The target is a DUF2019 domain-containing protein from Cystobacterineae.

Target sequence: MIARKFQKATSEELVEEYARAAVDYERALNAADSRTANRAQDRLTEAYRELRNRAAASMLLPLLQSEDEIIRSFVATHALEFAPEHGEPVLLWLAGRPGPHRTPAKYALKAWREGTLKFP

Starting nanobody, numbered sequentially along its chain: EVQLVESGGRLVRTGGSLRLSCAASGSTSSIYFVGWFRQAPGKEREVVAEINLPEGYILHADFVKGRFTISRDNAKNTVYLQMNSLKPEDTAVYYCAAFDVEEDELYWGQGTQVTVSS

Backbone model:
Amino acid sequence: MIARKFQKATSEELVEEYARAAVDYERALNAADSRTANRAQDRLTEAYRELRNRAAASMLLPLLQSEDEIIRSFVATHALEFAPEHGEPVLLWLAGRPGPHRTPAKYALKAWREGTLKFP
Amino acid sequence: EVQLVESGGRLVRTGGSLRLSCAASGSTSSIYFVGWFRQAPGKEREVVAEINLPEGYILHADFVKGRFTISRDNAKNTVYLQMNSLKPEDTAVYYCAAFDVEEDELYWGQGTQVTVSS
Repeated sequence: MIARKFQKATSEELVEEYARAAVDYERALNAADSRTANRAQDRLTEAYRELRNRAAASMLLPLLQSEDEIIRSFVATHALEFAPEHGEPVLLWLAGRPGPHRTPAKYALKAWREGTLKFP
Repeated sequence: EVQLVESGGRLVRTGGSLRLSCAASGSTSSIYFVGWFRQAPGKEREVVAEINLPEGYILHADFVKGRFTISRDNAKNTVYLQMNSLKPEDTAVYYCAAFDVEEDELYWGQGTQVTVSS
């Protein structure tokens, strides 16, 4: 069901869904709704996988400039796979500052540098 | 995917103790770290303690240092938070989260309520 929905979407619509899913994730966490947050992360990951399957993951790179730090955090992590020169500096910045994005950025970077982070 | 279920939250008096459990099920072989987070009404979710599973490194937030201890039981796929010397400001919903390096995803449990009365 999810894969069929994304197969019909344009790549531009997938980028929009990616960004929307990131915002929905943060809103769900702020509302203490972990189930909705986990499902929003699934939506985000499926959108990434479809963009990658189309060789269009680079269309996410402008989101590294988003005013929403949650969007920047997700894109920077996925960029470790397709454009690490763009993703790593943003994750280093997030890992060096206080806030809800520090711990995820720290562990994504650590796992990536060790060669254990996968993007299936 | 990974599913996380927290348990053990309840009402306790100031100075009391609780042990929270985070049971993981599903595809757990690639979990890189587990952390305990908490969220009080009107506040952001904040990290309480975390354990890096490959190396066993443990970090506790400064505000719980000496009072809370994270630990794990690999045979049960369960991570614990031992909470001692509880204070009213520890009142919150406590969540566990697990980072799966093979899925590049952070999964959250449903939360367990801890209430510390005067």

All structures and binding effects described here are computed predictions, and none is an experimental measurement.

What happens when the binder's CDR2 takes the mutation N52L?

Predicted binding is reduced, so the starting nanobody remains the working design. Binder N52 rests against target Y107. The leucine variant cannot be placed reliably on the target, so its contacts offer no explanation for the loss.

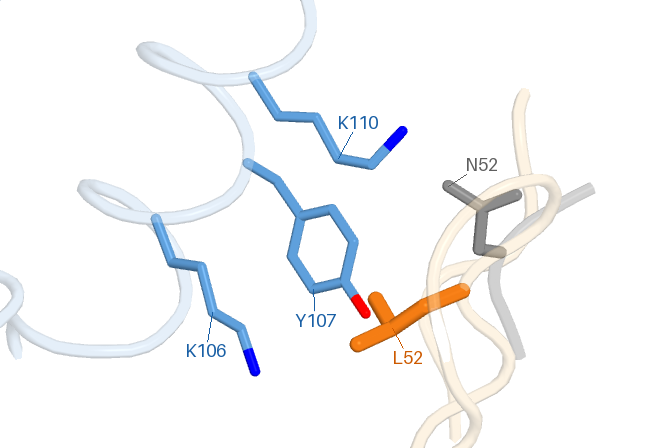
N52L is laid onto the earlier design's pose, with the old side chain gray, the new one orange, and target K106, Y107 and K110 blue. Only one of the repeated predictions is pictured each time, with dashes for its possible hydrogen bonds; some don't hold up in repeat predictions, and the text doesn't count them.

How does E105S, in CDR3, fare?

It brings a predicted gain and joins the working design. Binder E105 hydrogen-bonds to target T45, but it also holds a negative charge near target D42. Serine gives up that bond while staying against target Q41. Relief from charge repulsion probably outweighs the lost bond, although several contacts elsewhere shift too.

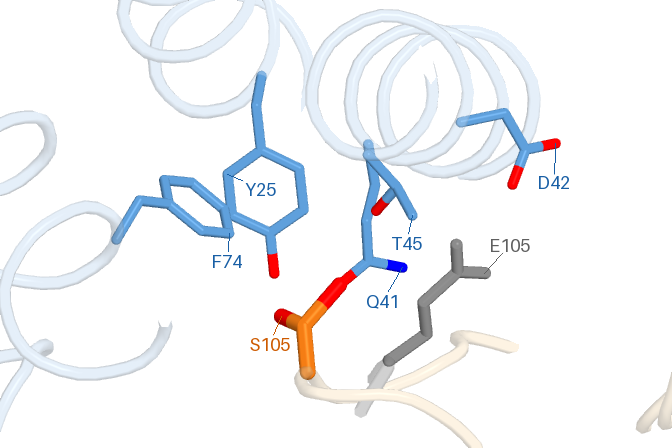
E105S is shown with target Y25, Q41, D42, T45 and F74.

What if F33P in CDR1 and E50L in CDR2 are made together?

The predicted loss is large, and neither mutation is kept. Binder F33 lies against target Y107 and K110, while binder E50 forms a salt bridge with target K106 and a hydrogen bond with target Y107. Proline removes an aromatic ring and constrains the backbone, and leucine can make neither polar interaction. This design has no dependable modelled pose, and the loss cannot be divided between its mutations.

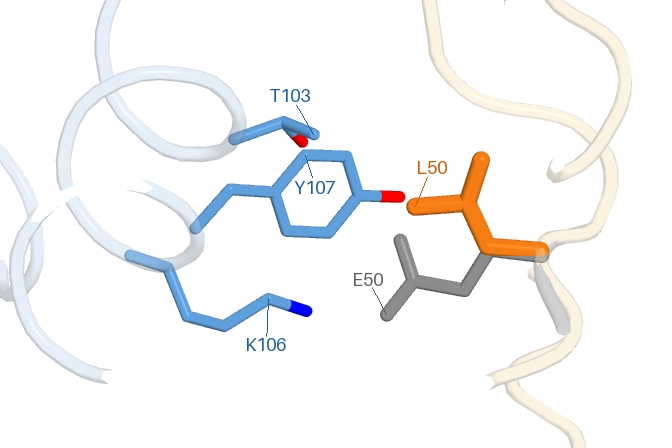
E50L is laid onto the earlier design's pose beside target T103, K106 and Y107.

What does Y107S do in the binder's CDR3?

Predicted binding is greatly reduced, and tyrosine stays. The binder's Y107 sits against target N38 and hydrogen-bonds to target D42. Serine only grazes N38 and loses the bond, which suggests that its hydroxyl is on too short a side chain to serve here.

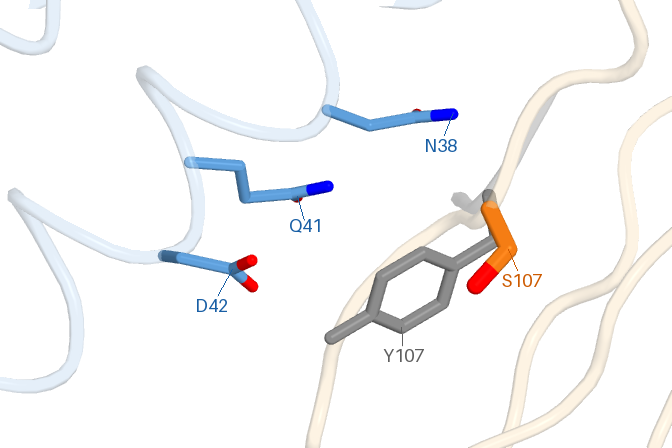
Binder mutation Y107S appears with target N38, Q41 and D42.

And Y107W at the same binder position?

Predicted binding is essentially unchanged, so the working design keeps tyrosine. Tryptophan lacks the hydrogen bond to target D42 but lies against both that residue and target N38. Its broader ring may make up in packing what it loses in polar contact.

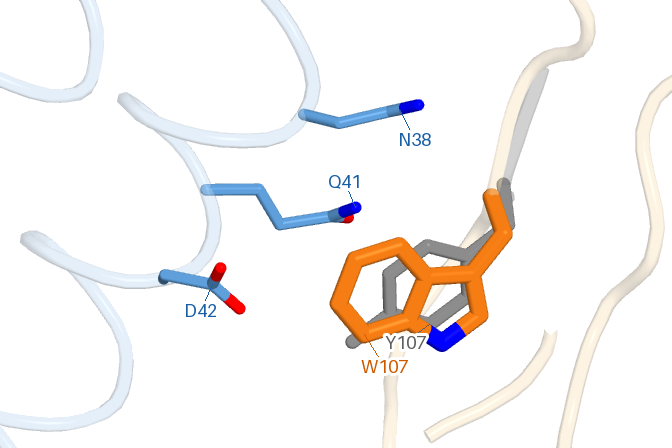
Target N38, Q41 and D42 are drawn around binder mutation Y107W.

How does the binder respond to Y107F?

The result is a predicted loss, and the mutation is dropped. Without the hydroxyl, the ring has no hydrogen bond to target D42, and it meets target Q41 in place of N38. An aromatic ring alone seems insufficient, since the two better residues here, tyrosine and tryptophan, each reach both N38 and D42.

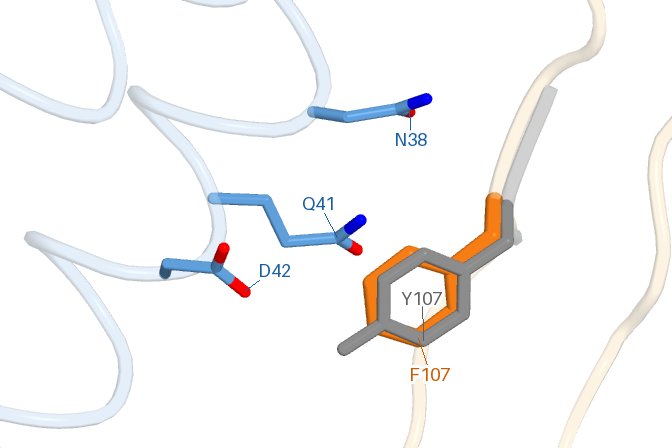
Binder mutation Y107F is shown beside target N38, Q41 and D42.

What comes of Y32M in CDR1?

There is no clear change in predicted binding, and the working design stays as it is. Binder Y32 touches target K110 and hydrogen-bonds to target E114. Methionine keeps the K110 contact and exchanges the bond for packing against target A111, apparently an even trade in this setting.

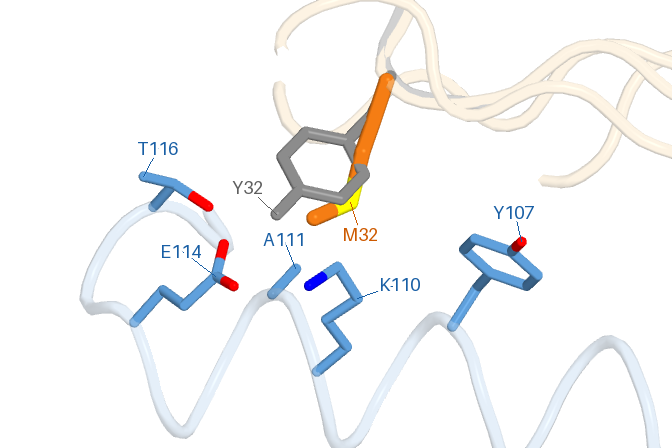
Y32M is drawn with target Y107, K110, A111, E114 and T116.

What is the effect of F99Y in CDR3?

Predicted binding stays about level, and phenylalanine is retained. Either ring packs against target Y107, A108 and L117. The added hydroxyl picks up no new partner, so the ring that the two residues share is probably what matters.

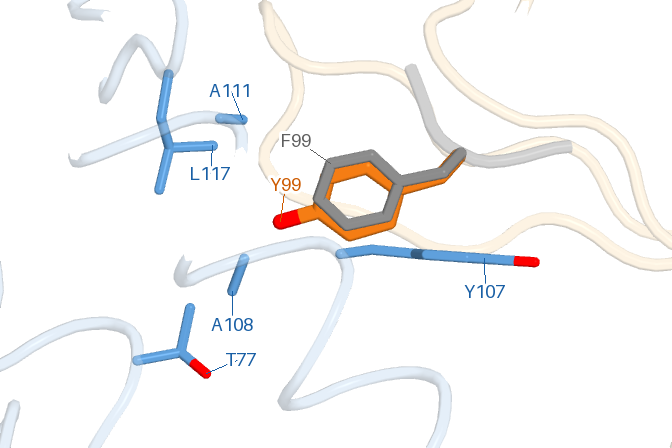
F99Y appears among target T77, Y107, A108, A111 and L117.

How does a design with D104M, also in CDR3, compare?

Predicted binding is greatly improved, and this becomes the working design. Binder D104 hydrogen-bonds to target H78 and touches target F119, whereas methionine nestles against target T77, H78, L117 and F119. A patch containing leucine and phenylalanine plausibly suits a nonpolar side chain better than a carboxylate, which is costly to pull away from water. Nearby, binder E102 also gains contacts with target R49 and P120.

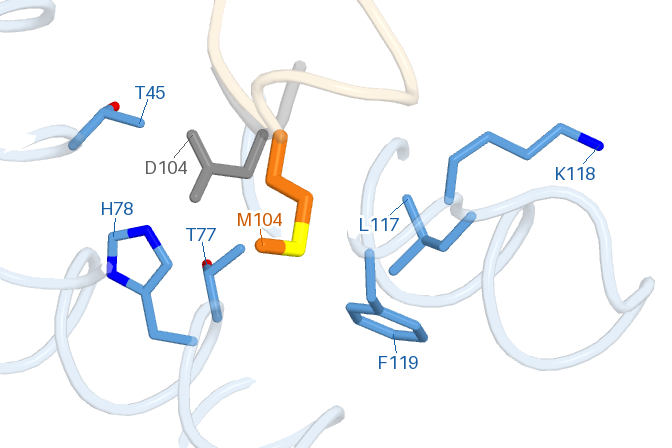
D104M is shown with target T45, T77, H78, L117, K118 and F119.

With M104 in place, what does Y107A do to the binder?

It reduces predicted binding and is set aside. Alanine scarcely reaches target N38 and cannot make tyrosine's hydrogen bond to target D42. Binder S105 also loses a hydrogen bond to target Q41. As with serine, the side chain seems too short for this stretch of target helix.

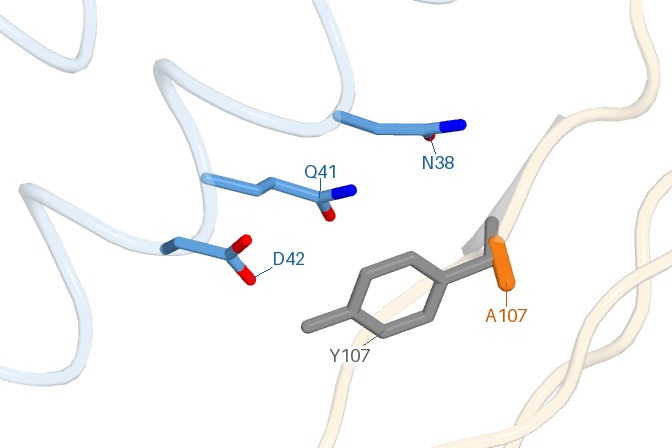
Binder mutation Y107A is drawn next to target N38, Q41 and D42.

What follows from pairing P54E in CDR2 with M104A in CDR3?

The pair gives a predicted gain, and both mutations are carried forward. Binder position 54 has no persistent target contact as either proline or glutamate. At binder position 104, alanine still touches target L117 and F119 but no longer reaches T77 or H78. These contacts do not explain the gain, and neither mutation can be credited alone. The result does suggest that methionine's length is dispensable, and that its earlier benefit may owe more to removing aspartate.

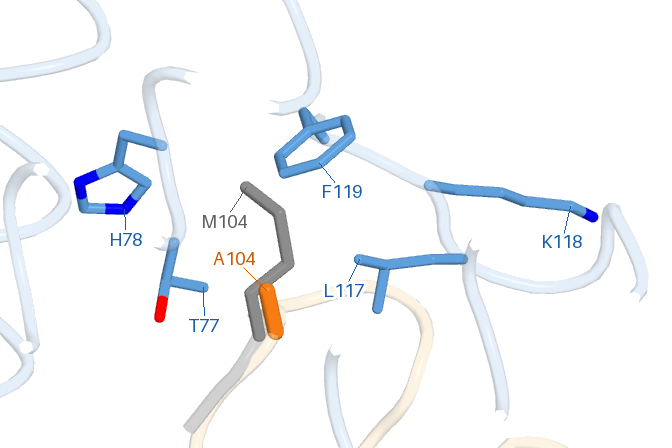
M104A appears with target T77, H78, L117, K118 and F119.

Where does F99L in CDR3 leave the design?

Predicted binding is reduced, so F99 stays. Phenylalanine spans target Y107, A108 and L117, while leucine reaches only Y107. Leucine is hydrophobic too, so the size and flat shape of the ring are the likely advantage. A few contacts gained elsewhere do not appear to compensate.

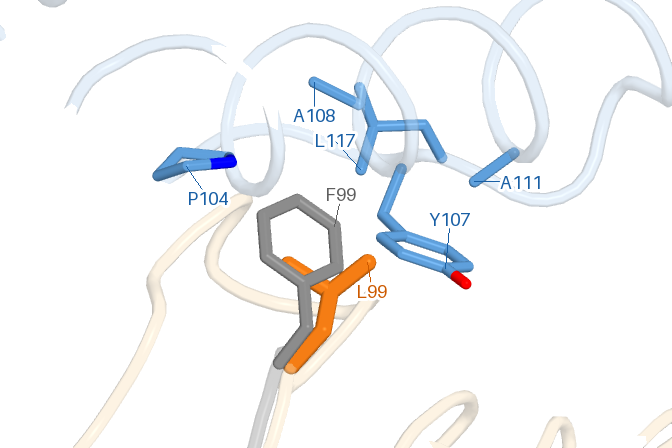
F99L is shown among target P104, Y107, A108, A111 and L117.

What does Y32M do now that the binder carries E54 and A104?

This time predicted binding is improved, and M32 enters the working design. In this background, binder Y32 touches target T116 and has already lost its hydrogen bond to target E114. Methionine again settles against target A111, now with no bond to sacrifice, which may explain the different outcome. A mutation that is neutral in one design can matter in another.

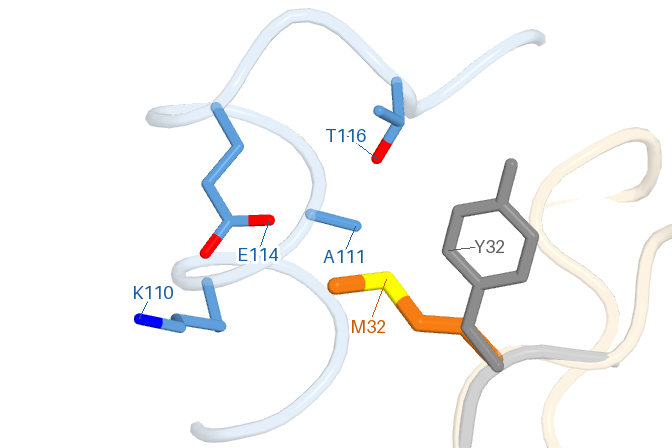
Y32M is drawn beside target K110, A111, E114 and T116.

How does L106I in CDR3 turn out?

It produces a predicted loss, and leucine is kept. Both residues hydrogen-bond to target Q41 through their backbone, but leucine leans on target Y107 and isoleucine on target P104. Branching closer to the backbone probably steers the side chain away from the tyrosine ring. Binder framework residues E44 and Q110 lose contacts as well.

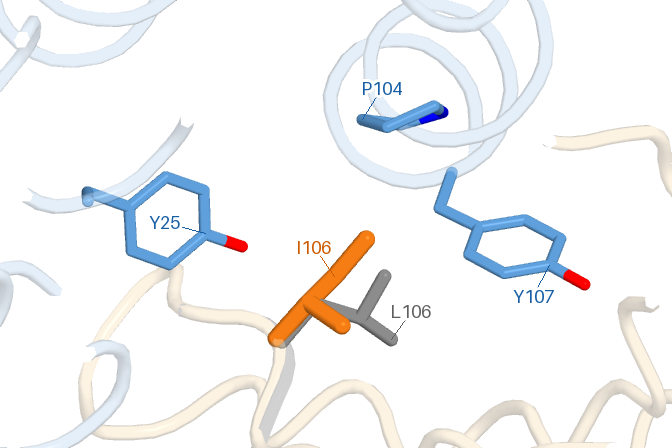
L106I appears with target Y25, P104 and Y107.

What about E54I in CDR2 combined with L106G in CDR3?

Predicted binding falls sharply, and neither mutation is adopted. Isoleucine at binder position 54 removes a negative charge near target E114 but makes no lasting contact of its own. Glycine at binder position 106 preserves the backbone bond to target Q41 and loses the packing against target Y107. That missing side chain and a more flexible loop are plausible causes, though the two mutations are not tested separately.

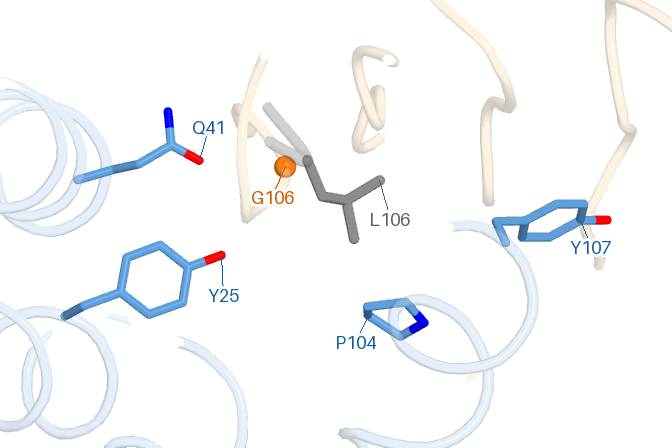
L106G is shown with target Y25, Q41, P104 and Y107.

What happens with F99V in CDR3?

A large predicted loss leaves the working design as it is. Like leucine, valine touches target Y107 but misses A108 and L117. Binder A104 also parts from target L117, and binder L106 from target Y107. The still smaller side chain may leave a gap that loosens the packing around it.

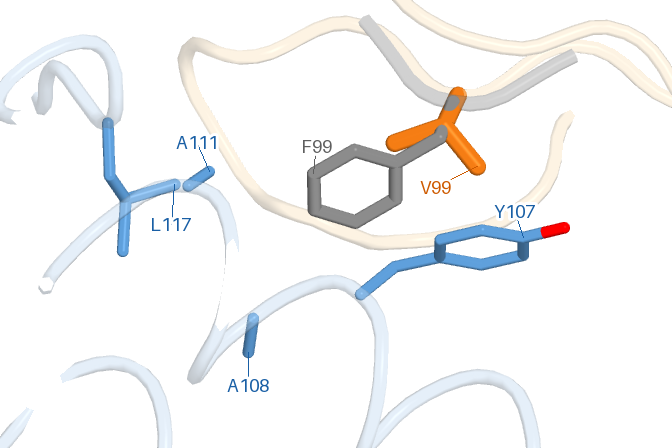
F99V is drawn among target Y107, A108, A111 and L117.

How does V101N, further along CDR3, perform?

Predicted binding is reduced, and valine remains. The backbone hydrogen bond between binder position 101 and target K118 survives, but asparagine trades valine's contact with target L117 for a hydrogen bond to target T116. Nonpolar packing seems worth more here, perhaps because an amide must give up bonds to water to make a new one.

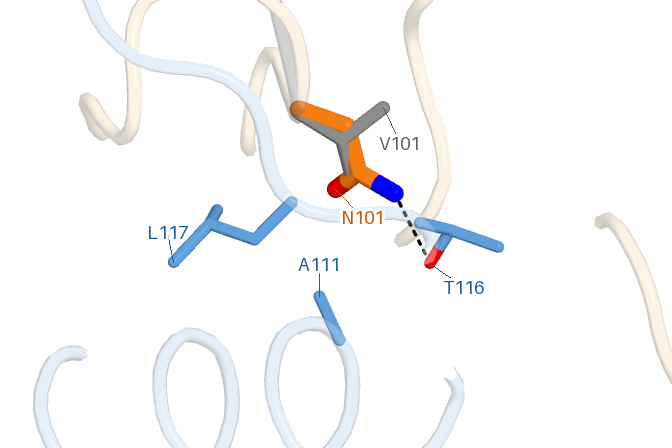
V101N appears beside target A111, T116 and L117.

What does F99Y do in the present working design?

Predicted binding is again about the same, and the mutation is not taken up. Tyrosine reproduces phenylalanine's contacts with target Y107, A108 and L117. Set beside the leucine and valine designs, this points to a preference for an aromatic ring, with or without a hydroxyl.

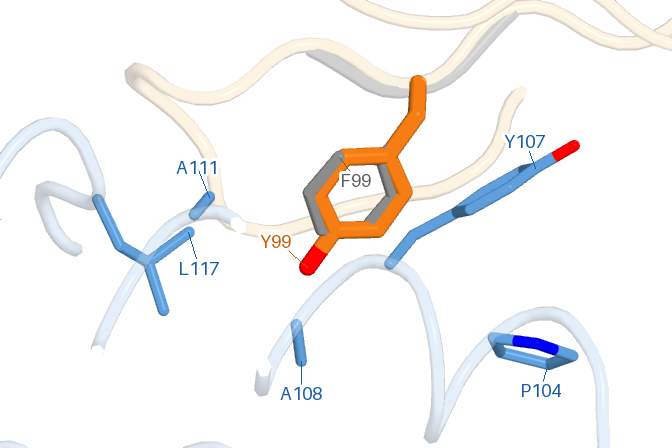
F99Y is shown with target P104, Y107, A108, A111 and L117.

What does E50L in CDR2 do on its own?

It causes a large predicted loss, so glutamate is retained. Leucine touches target T103 and Y107 but forfeits the salt bridge to target K106 and the hydrogen bond to target Y107. Binder F33, L106 and Q110 also lose packing contacts. This site appears to need glutamate's charge and hydrogen bonding. E50L could therefore account for much of the earlier loss alongside F33P, though the proline's own effect remains unknown.

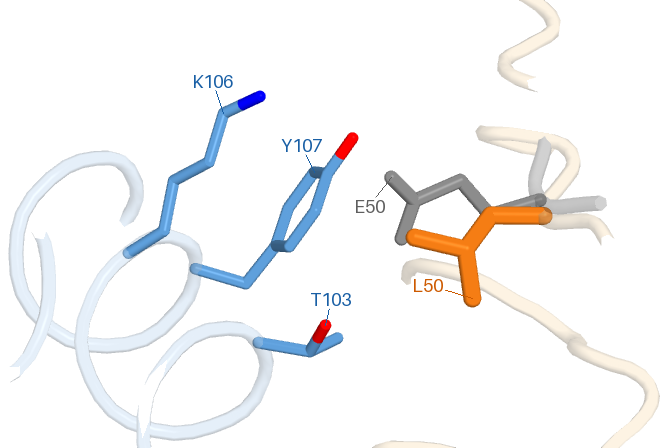
E50L is drawn with target T103, K106 and Y107.

Which design ranks highest overall?

It is the one carrying Y32M, P54E, D104A and E105S, and its predicted binding is greatly improved over the starting nanobody. Its interface is modelled with confidence.

Final sequence: EVQLVESGGRLVRTGGSLRLSCAASGSTSSIMFVGWFRQAPGKEREVVAEINLEEGYILHADFVKGRFTISRDNAKNTVYLQMNSLKPEDTAVYYCAAFDVEEASLYWGQGTQVTVSS

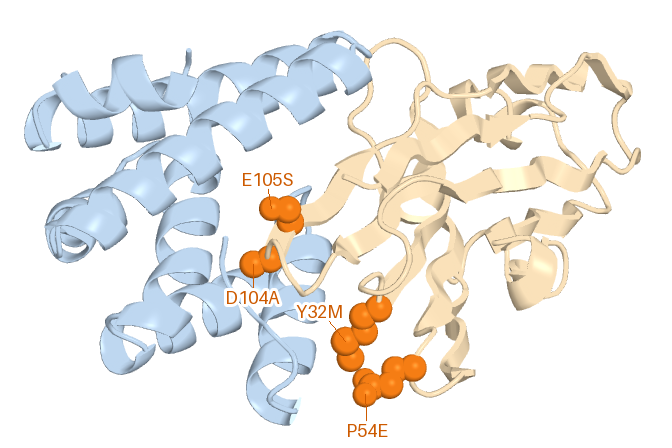
The whole final complex shows the target in pale blue and the binder in pale orange, with side chains that differ from the start as orange spheres.

What, then, does this target want from a binder?

The predictions favor nonpolar packing around target Y107 and L117, flanked by well-matched polar contacts. On the binder, that means an aromatic ring at 99, valine at 101, leucine at 106 and an uncharged, nonpolar residue such as alanine or methionine at 104. They also favor glutamate at binder position 50 to pair with target K106, and tyrosine or tryptophan at binder position 107, facing target N38 and D42. Serine is preferred to glutamate at binder position 105, while the benefit of methionine at 32 depends on the rest of the design. Binder F33, E55, E103 and W108 also contact the target in the final model, but none is tested alone.

The predictions argue against acidic residues at binder positions 104 and 105, smaller aliphatic residues at 99, short side chains or phenylalanine at 107, asparagine at 101, and leucine at 50 or 52. Shape counts along with chemistry, since even exchanging leucine for isoleucine at binder position 106 reduces predicted binding.